The target is an FAD-binding FR-type domain-containing protein from a Candidatus Dojkabacteria bacterium, possibly a single domain of it.

Target sequence: MPVKIFKSKIAYVEEIAESVHKLNIPLNEGETIEFEAGQFVNLLVAPGVRRSYSIASTPSYNTGIDLIADSVIGGPGSQFFANAKVGDNIEFLGPLGNFVYKEEEKPAYIFATGTGAVPFISMVTYALETLNTTRQIKLFLGFRHEKNVFYKDHFERLASYFPNFEFILSLSQPERDWQGYRGRITEHYLKAVETEKNFAGYVCGSRKMIDDVVLNLTNAGVVKENIYYEQYY

Starting minibinder sequence: MSNYFSHADWDEFFTTVLDLAEELGAEVDLSEVIRMILDHDREMVRVGGGGRSHREVVDDMLRELREYVREQARR

Backbone model:
């Protein structure tokens, strides 16, 4: 797919968790974007200021894209998403990146926290619903608080419909009445890899998060060359 | 596949290329720019930065990208 600059308008804006916004950006009539699940776009968020965002929608939706970002830090990208309104002009460059879903025989284990989950919304949904894969897929998704969680219902529905998909959602600082997994995802994925070390690992997030996951997995006997990552910053 | 350059690095690369291209009135081939970045990325993954810090590798990439844009402006 050749890289292009797309100029469009925002068709939908939703705050899907505290300070996390989803934008739907349809392309102009007759335009398409051909991308692979996991790729990102580079968005013009202010004059002379560009920020990259993973595509949240699946490649089967090629007449537009969905983007998701948090606004916690308050930089230009965060401000763009927090202030976005239906009808606003938007310009992006893409598709970009080589962190993409690949069908394989071995299981896929996915490790994400916060908005590091975004490329995996695309990957998991595409693999299960479009490719109809029988591959075993396990997603370890971590957030701090319940108010930070997004796409929980989506992943739960996928897990209920596709027996080859398991979704493990863990909160490090949940409310007292939280009935799901507690703590950082580290505890949960280390338990899983005691009995399965031959998988393709997918990690997305900060450099520190990626380094921690890679170190923990390799110390547990996972082959480093089977771990793939995308670093946000 | 593992990547060497982060989203933030790519942000800096595209900002630099597109701003300089506009300043100089140059037309740049974005597919070529991406190929240049991916080639360096792949090599840096292979050699682990080649004894340079991440920032030094990024600065080297930026120098190459600026030179490419300046070459396009001379056409």
């Amino acid at each position: 797919m050749p890289v292009k600059i797309f100029k469009s308008k925002i068709a939908y804006v939703e705050e899907i968790a505290e300070s996390v916004h989803k934008l739907n950006i349809p392309l102009n009539e007759g335009e398409t974007i051909e991308f692979e699940a996991g790729q990102f776009v580079n968005l013009l968020v202010a004059p002379g200021v560009r920020r990259s965002y993973s595509i949240a929608s699946t490649p089967s939706y090629n007449t537009g894209i969905d983007l998701i970002a948090d606004s916690v830090i308050g930089g230009p990208g965060s401000q763009f998403f927090a202030n976005a309104k239906v009808g606003d002009n938007i310009e992006f460059l893409g598709p970009l990146g080589n962190f993409v879903y690949k069908e394989e025989e071995k299981p896929a284990y996915i490790f994400a926290t916060g908005t590091g989950a975004v490329p995996f919304i695309s990957m998991v949904t595409y693999a299960l619903e479009t490719l109809n894969t029988t591959r075993q897929i396990k997603l370890f998704l971590g957030f701090r608080h319940e108010k930070n969680v997004f796409y929980k219902d989506h992943f739960e529905r996928l897990a209920s419909y596709f027996p080859n998909f398991e979704f493990i959602l863990s909160l490090s600082q949940p409310e007292r009445d939280w009935q799901g997994y507690r703590g950082r995802i580290t505890e949960h994925y280390l338990k899983a890899v005691e009995t399965e070390k031959n998988f393709a690992g997918y990690v997305c997030g900060s450099r520190k998060m990626i380094d921690d996951v890679v170190l923990n997995l390799t110390n547990a006997g996972v082959v480093k060359e089977n771990i793939y990552y995308e670093q946000y910053y | 596949m593992s990547n060497y350059f982060s989203h933030a690095d790519w942000d800096e690369f595209f900002t630099t290329v597109l701003d300089l291209a506009e300043e100089l009135g140059a037309e740049v081939d974005l597919s070529e720019v991406i190929r240049m970045i991916l080639d360096h990325d792949r090599e840096m993954v292979r050699v682990g930065g080649g004894g340079r810090s991440h920032r030094e590798v990024v600065d080297d990439m930026l120098r190459e990208l600026r030179e490419y844009v300046r070459e396009q402006a001379r056409r």

All structures and binding effects described here are computed predictions, and none has been measured.

## Mutant 1: His54Tyr

His54Tyr, applied to the starting binder, yields a predicted affinity about equal to the original. His54, in the binder's third helix, only grazes target Arg207, and tyrosine grazes both Arg207 and Gln231. Elsewhere, binder Asn3 settles against target Glu230. Position 54 appears too peripheral for a larger ring to matter. The starting design remains the running best.

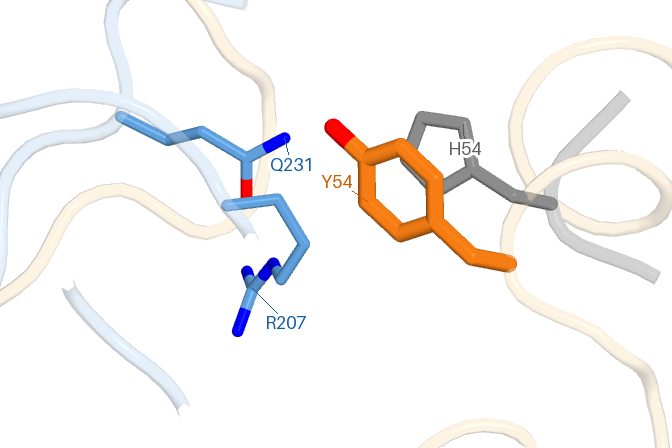
His54Tyr near target Arg207 and Gln231, with the old side chain in gray, the new one in orange and target residues in blue. These views use one predicted model apiece and draw its polar contacts as dashes; the discussion ignores those that don't recur across predictions.

## Mutant 2: Asp11Tyr

The Asp11Tyr variant's predicted grip on the target is far looser than before. Asp11, in the binder's first helix, hydrogen-bonds to target Asn42 and to both the side chain and backbone of Ser52, while lying against Arg50 and Arg51. With tyrosine, the binder cannot be placed reliably on the target. A compact carboxylate suits this cluster of donors and positive charges, and a bulky neutral ring probably cannot reproduce the fit. Asp11 stays.

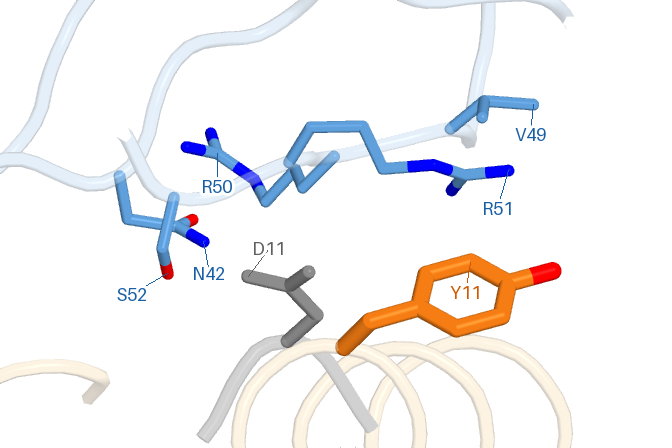
Asp11Tyr with target Asn42, Arg50, Arg51 and Ser52.

## Mutant 3: Ser2Tyr and Ser6Val

When introduced together, Ser2Tyr and Ser6Val severely impair predicted binding. Both lie in the binder's N-terminal loop. Ser2 hydrogen-bonds to the backbone of target Ile227 and rests against Tyr229, whereas tyrosine merely brushes Tyr228. Valine preserves the contact between binder Ser6 and target Gln231. The lost attachment at position 2 is the more visible explanation, but neither swap is tested alone. Both are discarded.

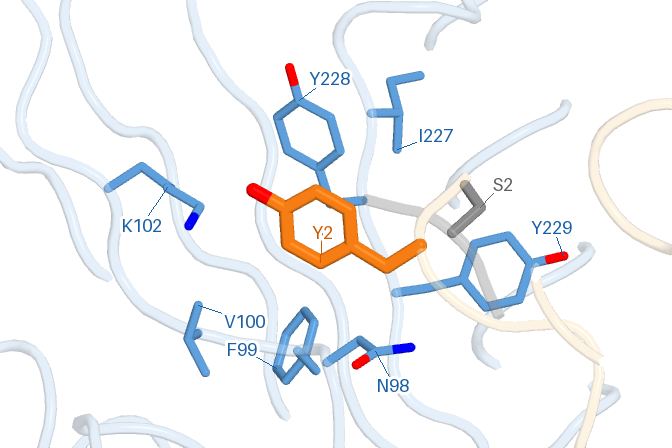
Ser2Tyr with target Ile227, Tyr228 and Tyr229.

## Mutant 4: Asn3Ser

The prediction for Asn3Ser is a gain in affinity. In the binder's N-terminal loop, Asn3 makes only glancing contact with target Asn98, Phe99, Tyr229 and Glu230. Serine forms a backbone-to-backbone hydrogen bond with Tyr229, and both touches and hydrogen-bonds to Glu230. The shorter side chain may let the loop lie closer to this target strand. This mutant becomes the running best.

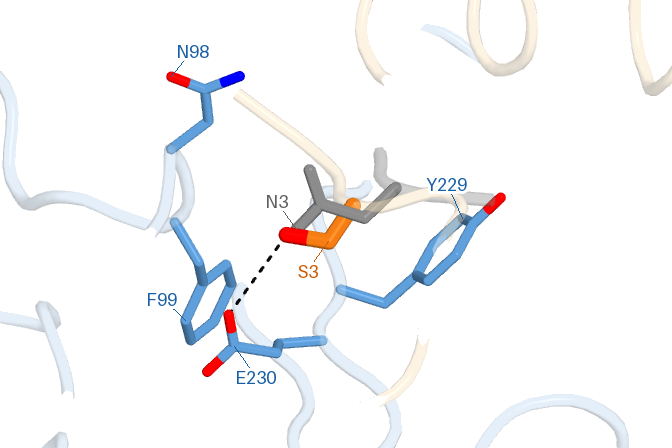
Asn3Ser with target Asn98, Phe99, Tyr229 and Glu230.

## Mutant 5: Met1Phe and Leu18Tyr

Met1Phe and Leu18Tyr, applied to the running best, yield a much looser predicted binder. At the binder's N-terminus, phenylalanine lies against target Lys102, as methionine does in the running best. In the first helix, tyrosine likewise keeps the contact of Leu18 with target Arg50. The rings find no new partners, and binder His7 loses its backbone hydrogen bond with target Tyr232. Added bulk may disturb the binder's seating, although the responsible swap is unknown. Neither is kept.

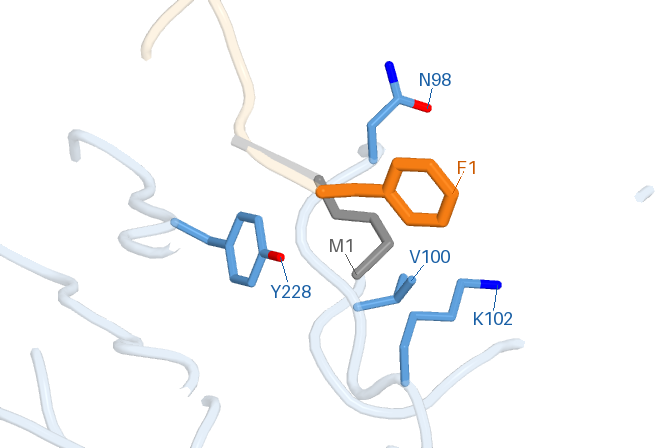
Met1Phe with target Val100, Lys102 and Tyr228.

## Mutant 6: Trp10Tyr and Met36Arg

With Trp10Tyr and Met36Arg, the binder's modelled grip is tighter than before. Trp10, in the first helix, touches target Phe40 and Leu96, and tyrosine retains only the Phe40 contact. Position 36, in the second helix, has no persistent target contact as either residue. Binder Leu30 gains a contact with target Leu93.

A smaller ring might let the helices settle more closely, or arginine might favor the binder's own fold, but the contacts do not separate these possibilities. Both swaps enter the running best.

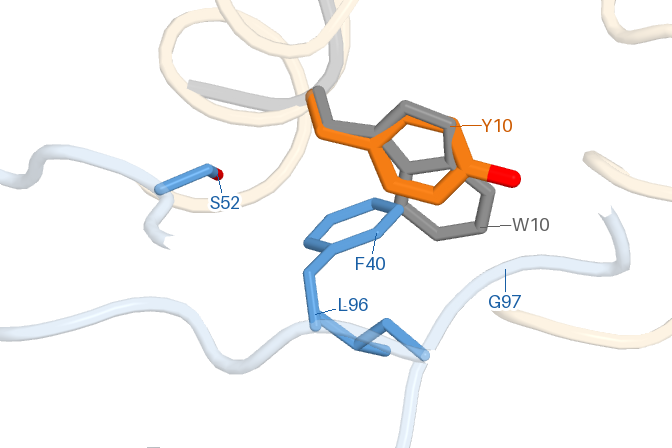
Trp10Tyr with target Phe40 and Leu96.

## Mutant 7: Ser3Asn and Tyr10Lys

Introducing Ser3Asn with Tyr10Lys impairs predicted binding. In the running best, binder Ser3 hydrogen-bonds to target Asn98 and the Tyr229 backbone. Asparagine bonds to Tyr229 and Glu230 but not Asn98. Lysine only skims target Phe40 and Glu230, giving up the tyrosine ring's contact with Phe40.

Binder Ser2 also loses its bond to the Tyr229 backbone, and Leu30 leaves target Ile5 and Leu93. New contacts, of binder Met1 with target Tyr228 and binder Asp11 with target Ser52, apparently do not compensate. Both swaps are dropped.

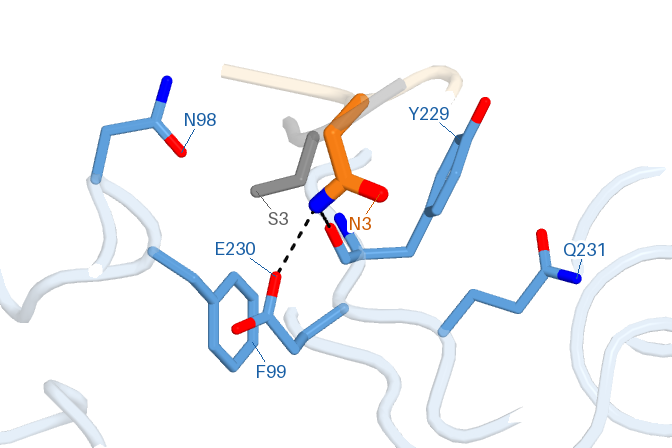
Ser3Asn, from the double mutant, with target Asn98, Tyr229 and Glu230.

## Mutant 8: Ser3Asn

For Ser3Asn alone, the computed result is a loss of affinity. Like serine, asparagine hydrogen-bonds to target Asn98 and the Tyr229 backbone, and it also bonds to Glu230, which serine simply rests against here. These contacts do not explain the loss, but the result agrees with mutant 4 in favoring serine. Because this swap is harmful by itself, the effect of Tyr10Lys in mutant 7 remains unresolved. Ser3 is retained.

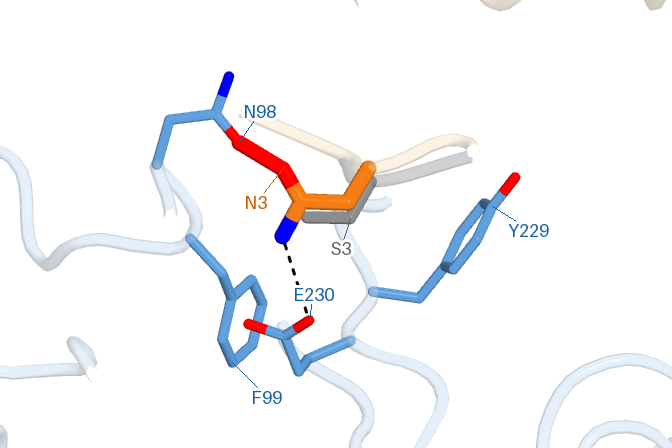
The single Ser3Asn swap with target Asn98, Tyr229 and Glu230.

## Mutant 9: Phe14Tyr and Leu38Gln

Phe14Tyr and Leu38Gln together yield a binder predicted to hold the target far more loosely. Phe14, in the first helix, sits against target Asn42, Leu93 and Leu96, and tyrosine keeps only the leucines. Leu38, in the second helix, touches target Asn98. Glutamine preserves that contact and adds hydrogen bonds to Asn98 and the Gly97 backbone.

Meanwhile, binder Ser3 loses its bond to Asn98, and binder Ala8 parts from target Tyr233. The added hydroxyl may be poorly accommodated near the leucines, or glutamine may compete with Ser3 for Asn98. The running best is unchanged.

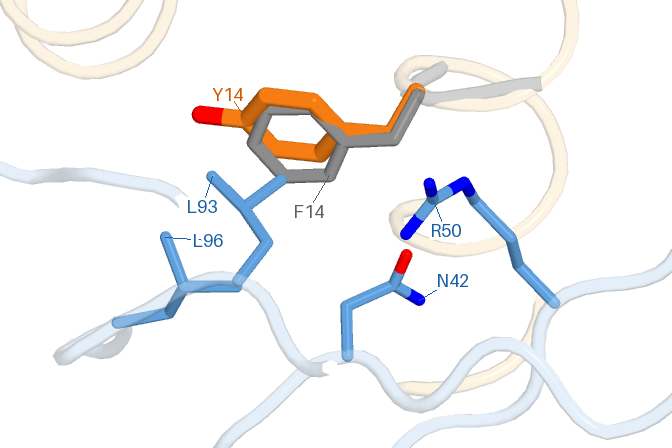
Phe14Tyr with target Asn42, Leu93 and Leu96.

## Mutant 10: Ser3Phe and Phe14Gln

The variant carrying Ser3Phe and Phe14Gln has a far weaker predicted grip than the running best. Phenylalanine at position 3 makes no lasting target contact, forfeiting serine's hydrogen bonds. Glutamine at position 14 abandons target Leu93 and Leu96 and only brushes Asn42 and Arg50.

The binder shifts, bringing its Met1 against target Lys224 and its Tyr4 against target Asn98 and Phe99. Binder Ser2 detaches from target Tyr229, and binder His7 loses a hydrogen bond to target Glu230. Either bulk in the loop or polarity at the hydrophobic patch could be responsible. Neither swap is carried forward.

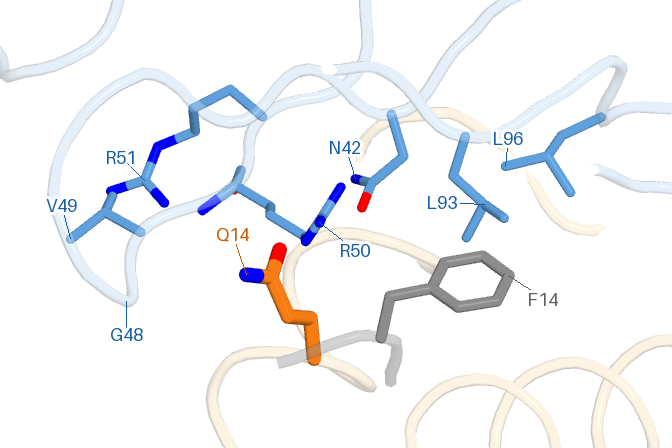
Phe14Gln with target Asn42, Arg50, Leu93 and Leu96.

## Mutant 11: Tyr10Asp

When introduced into the running best, Tyr10Asp greatly impairs modelled binding. Aspartate still touches target Phe40, but binder Ser3 loses its bond to target Asn98, and binder Leu30 loses contact with target Leu93. A short, charged side chain is probably a poor partner for Phe40, which either tryptophan or tyrosine can meet with a broad aromatic surface. Tyr10 stays.

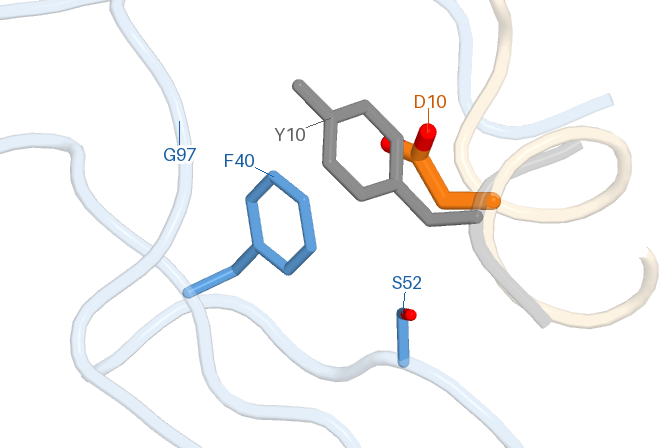
Tyr10Asp with target Phe40, Ser52 and Gly97.

## Mutant 12: Ser6Gln and Ser31Asn

The prediction for Ser6Gln with Ser31Asn is a large loss of affinity. Binder Ser6 lies against target Gln231 and Tyr233. Glutamine instead touches Tyr229 and Glu230 and hydrogen-bonds to the backbones of Tyr229 and Gln231. Ser31, in the binder's second helix, bonds to the backbone of target Val3, whereas asparagine only grazes Ile5.

The binder moves, with its His7 reaching target Tyr53 and Ser54. Binder Ser2 loses its hold on target Tyr229, and binder Ser3 touches target Asn98 without bonding to it. The new bonds thus seem to come at the expense of the loop's established arrangement. Both swaps are discarded.

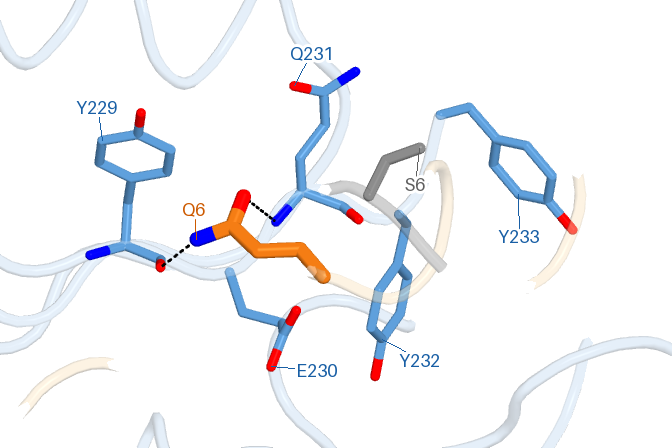
Ser6Gln with target Tyr229, Glu230, Gln231 and Tyr233.

## Mutant 13: Ser6Asp and Arg42Met

Ser6Asp and Arg42Met, applied together, yield a far looser predicted binder. Aspartate keeps serine's contacts with target Gln231 and Tyr233 and adds a hydrogen bond to Gln231. Arg42, in the binder's second helix, only skims target Asn98, and methionine has no stable target contact.

Binder His7 and Ala8 both lose their backbone hydrogen bonds with target Tyr232, and Ala8 leaves Tyr233. This disruption so close to position 6 suggests a role for aspartate, though Arg42Met cannot be excluded. Neither swap is kept.

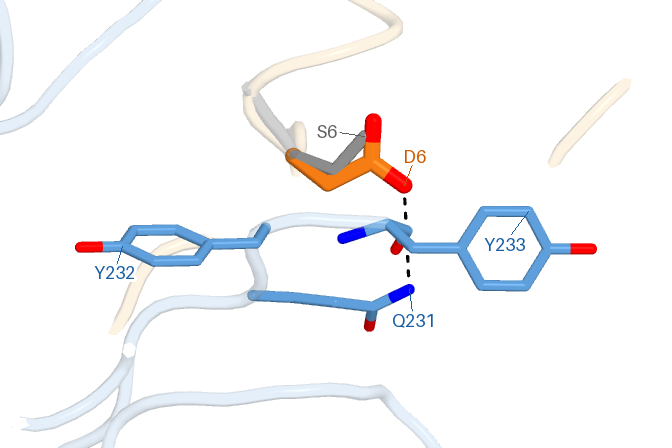
Ser6Asp with target Gln231, Tyr232 and Tyr233.

## Mutant 14: Ala8Ser

The Ala8Ser variant's predicted grip is about the same as before. Ala8, early in the binder's first helix, shares a backbone hydrogen bond with target Tyr232 and touches Tyr233. Serine keeps both and adds a side-chain bond to the Tyr232 backbone. That bond may do little more than repay the cost of removing water from the hydroxyl. The running best keeps Ala8.

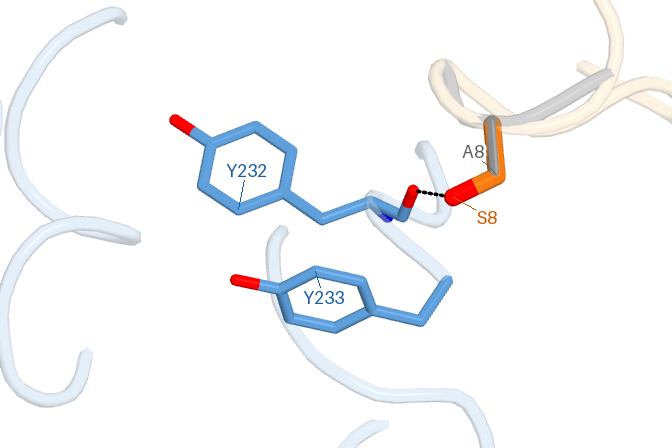
Ala8Ser with target Tyr232 and Tyr233.

## Mutant 15: Ile34His

When introduced into the running best, Ile34His improves predicted binding. Ile34, in the second helix, rests against target Val3 and Leu96. Histidine maintains both contacts and adds a hydrogen bond to the backbone of target Gly97. Binder Tyr10 now reaches target Leu96 and binder Leu38 reaches Gly97, while binder Phe14 loses target Asn42 and binder Leu30 loses target Leu93. The imidazole probably suits a site where nonpolar side chains border accessible backbone. This swap is kept.

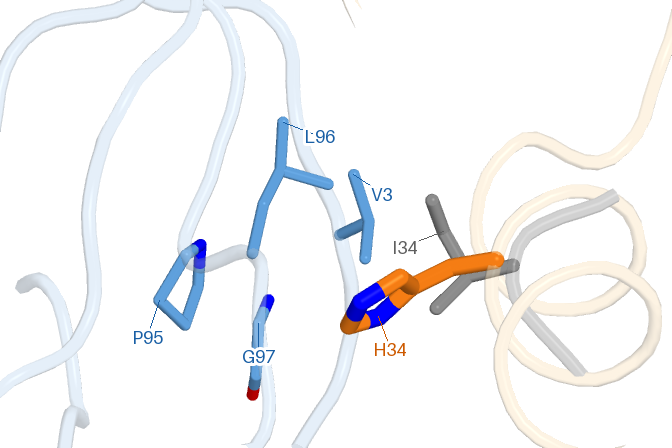
Ile34His with target Val3, Leu96 and Gly97.

## Final design

The best design overall carries Asn3Ser, Trp10Tyr, Ile34His and Met36Arg. It is predicted to bind far better than the starting design, and its interface is modelled with confidence.

Final sequence: MSSYFSHADYDEFFTTVLDLAEELGAEVDLSEVHRRILDHDREMVRVGGGGRSHREVVDDMLRELREYVREQARR

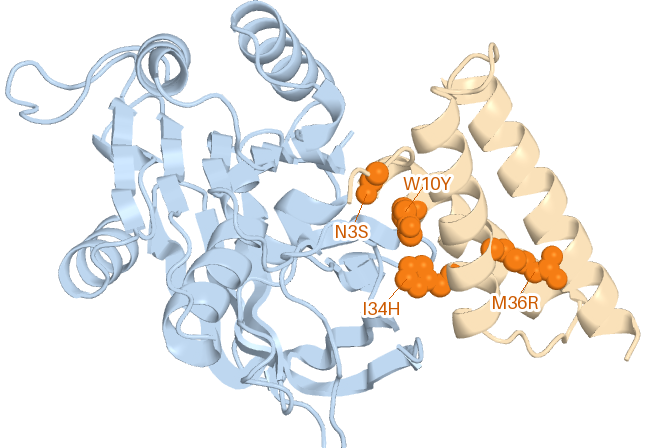
The final complex, with the target in pale blue, the binder in pale orange and side chains that differ from the start as orange spheres.

## What the predictions favor

Along the target's C-terminal stretch, from Ile227 to Tyr233, the predictions favor a closely fitted binder segment rich in backbone hydrogen bonds. Serine is preferred to asparagine at binder position 3. Ser2 and Ser6 are best retained, although their replacements are tested only in pairs. His7 bonds to target Glu230, Gln231 and Tyr232, and position 8 accepts alanine or serine.

On the binder's first helix, the predictions favor Asp11 against target Asn42, Arg50, Arg51 and Ser52, and an aromatic residue at position 10 against target Phe40. Phe14 covers target Leu93 and Leu96, and Leu18 meets target Arg50, though neither is varied alone.

On the second helix, histidine is favored at position 34, combining nonpolar contact with a bond to the target's Gly97 backbone. Around it, binder Leu30 covers target Val3 and Ile5, binder Ser31 bonds to the Val3 backbone, and binder Leu38 lies against target Gly97 and Asn98.

The predictions argue against tyrosine at binder position 11 and aspartate at position 10 and, less directly, against bulk in the N-terminal loop or polarity at position 14. They also caution against adding a hydrogen bond at the cost of existing ones, particularly those to the target's C-terminal backbone.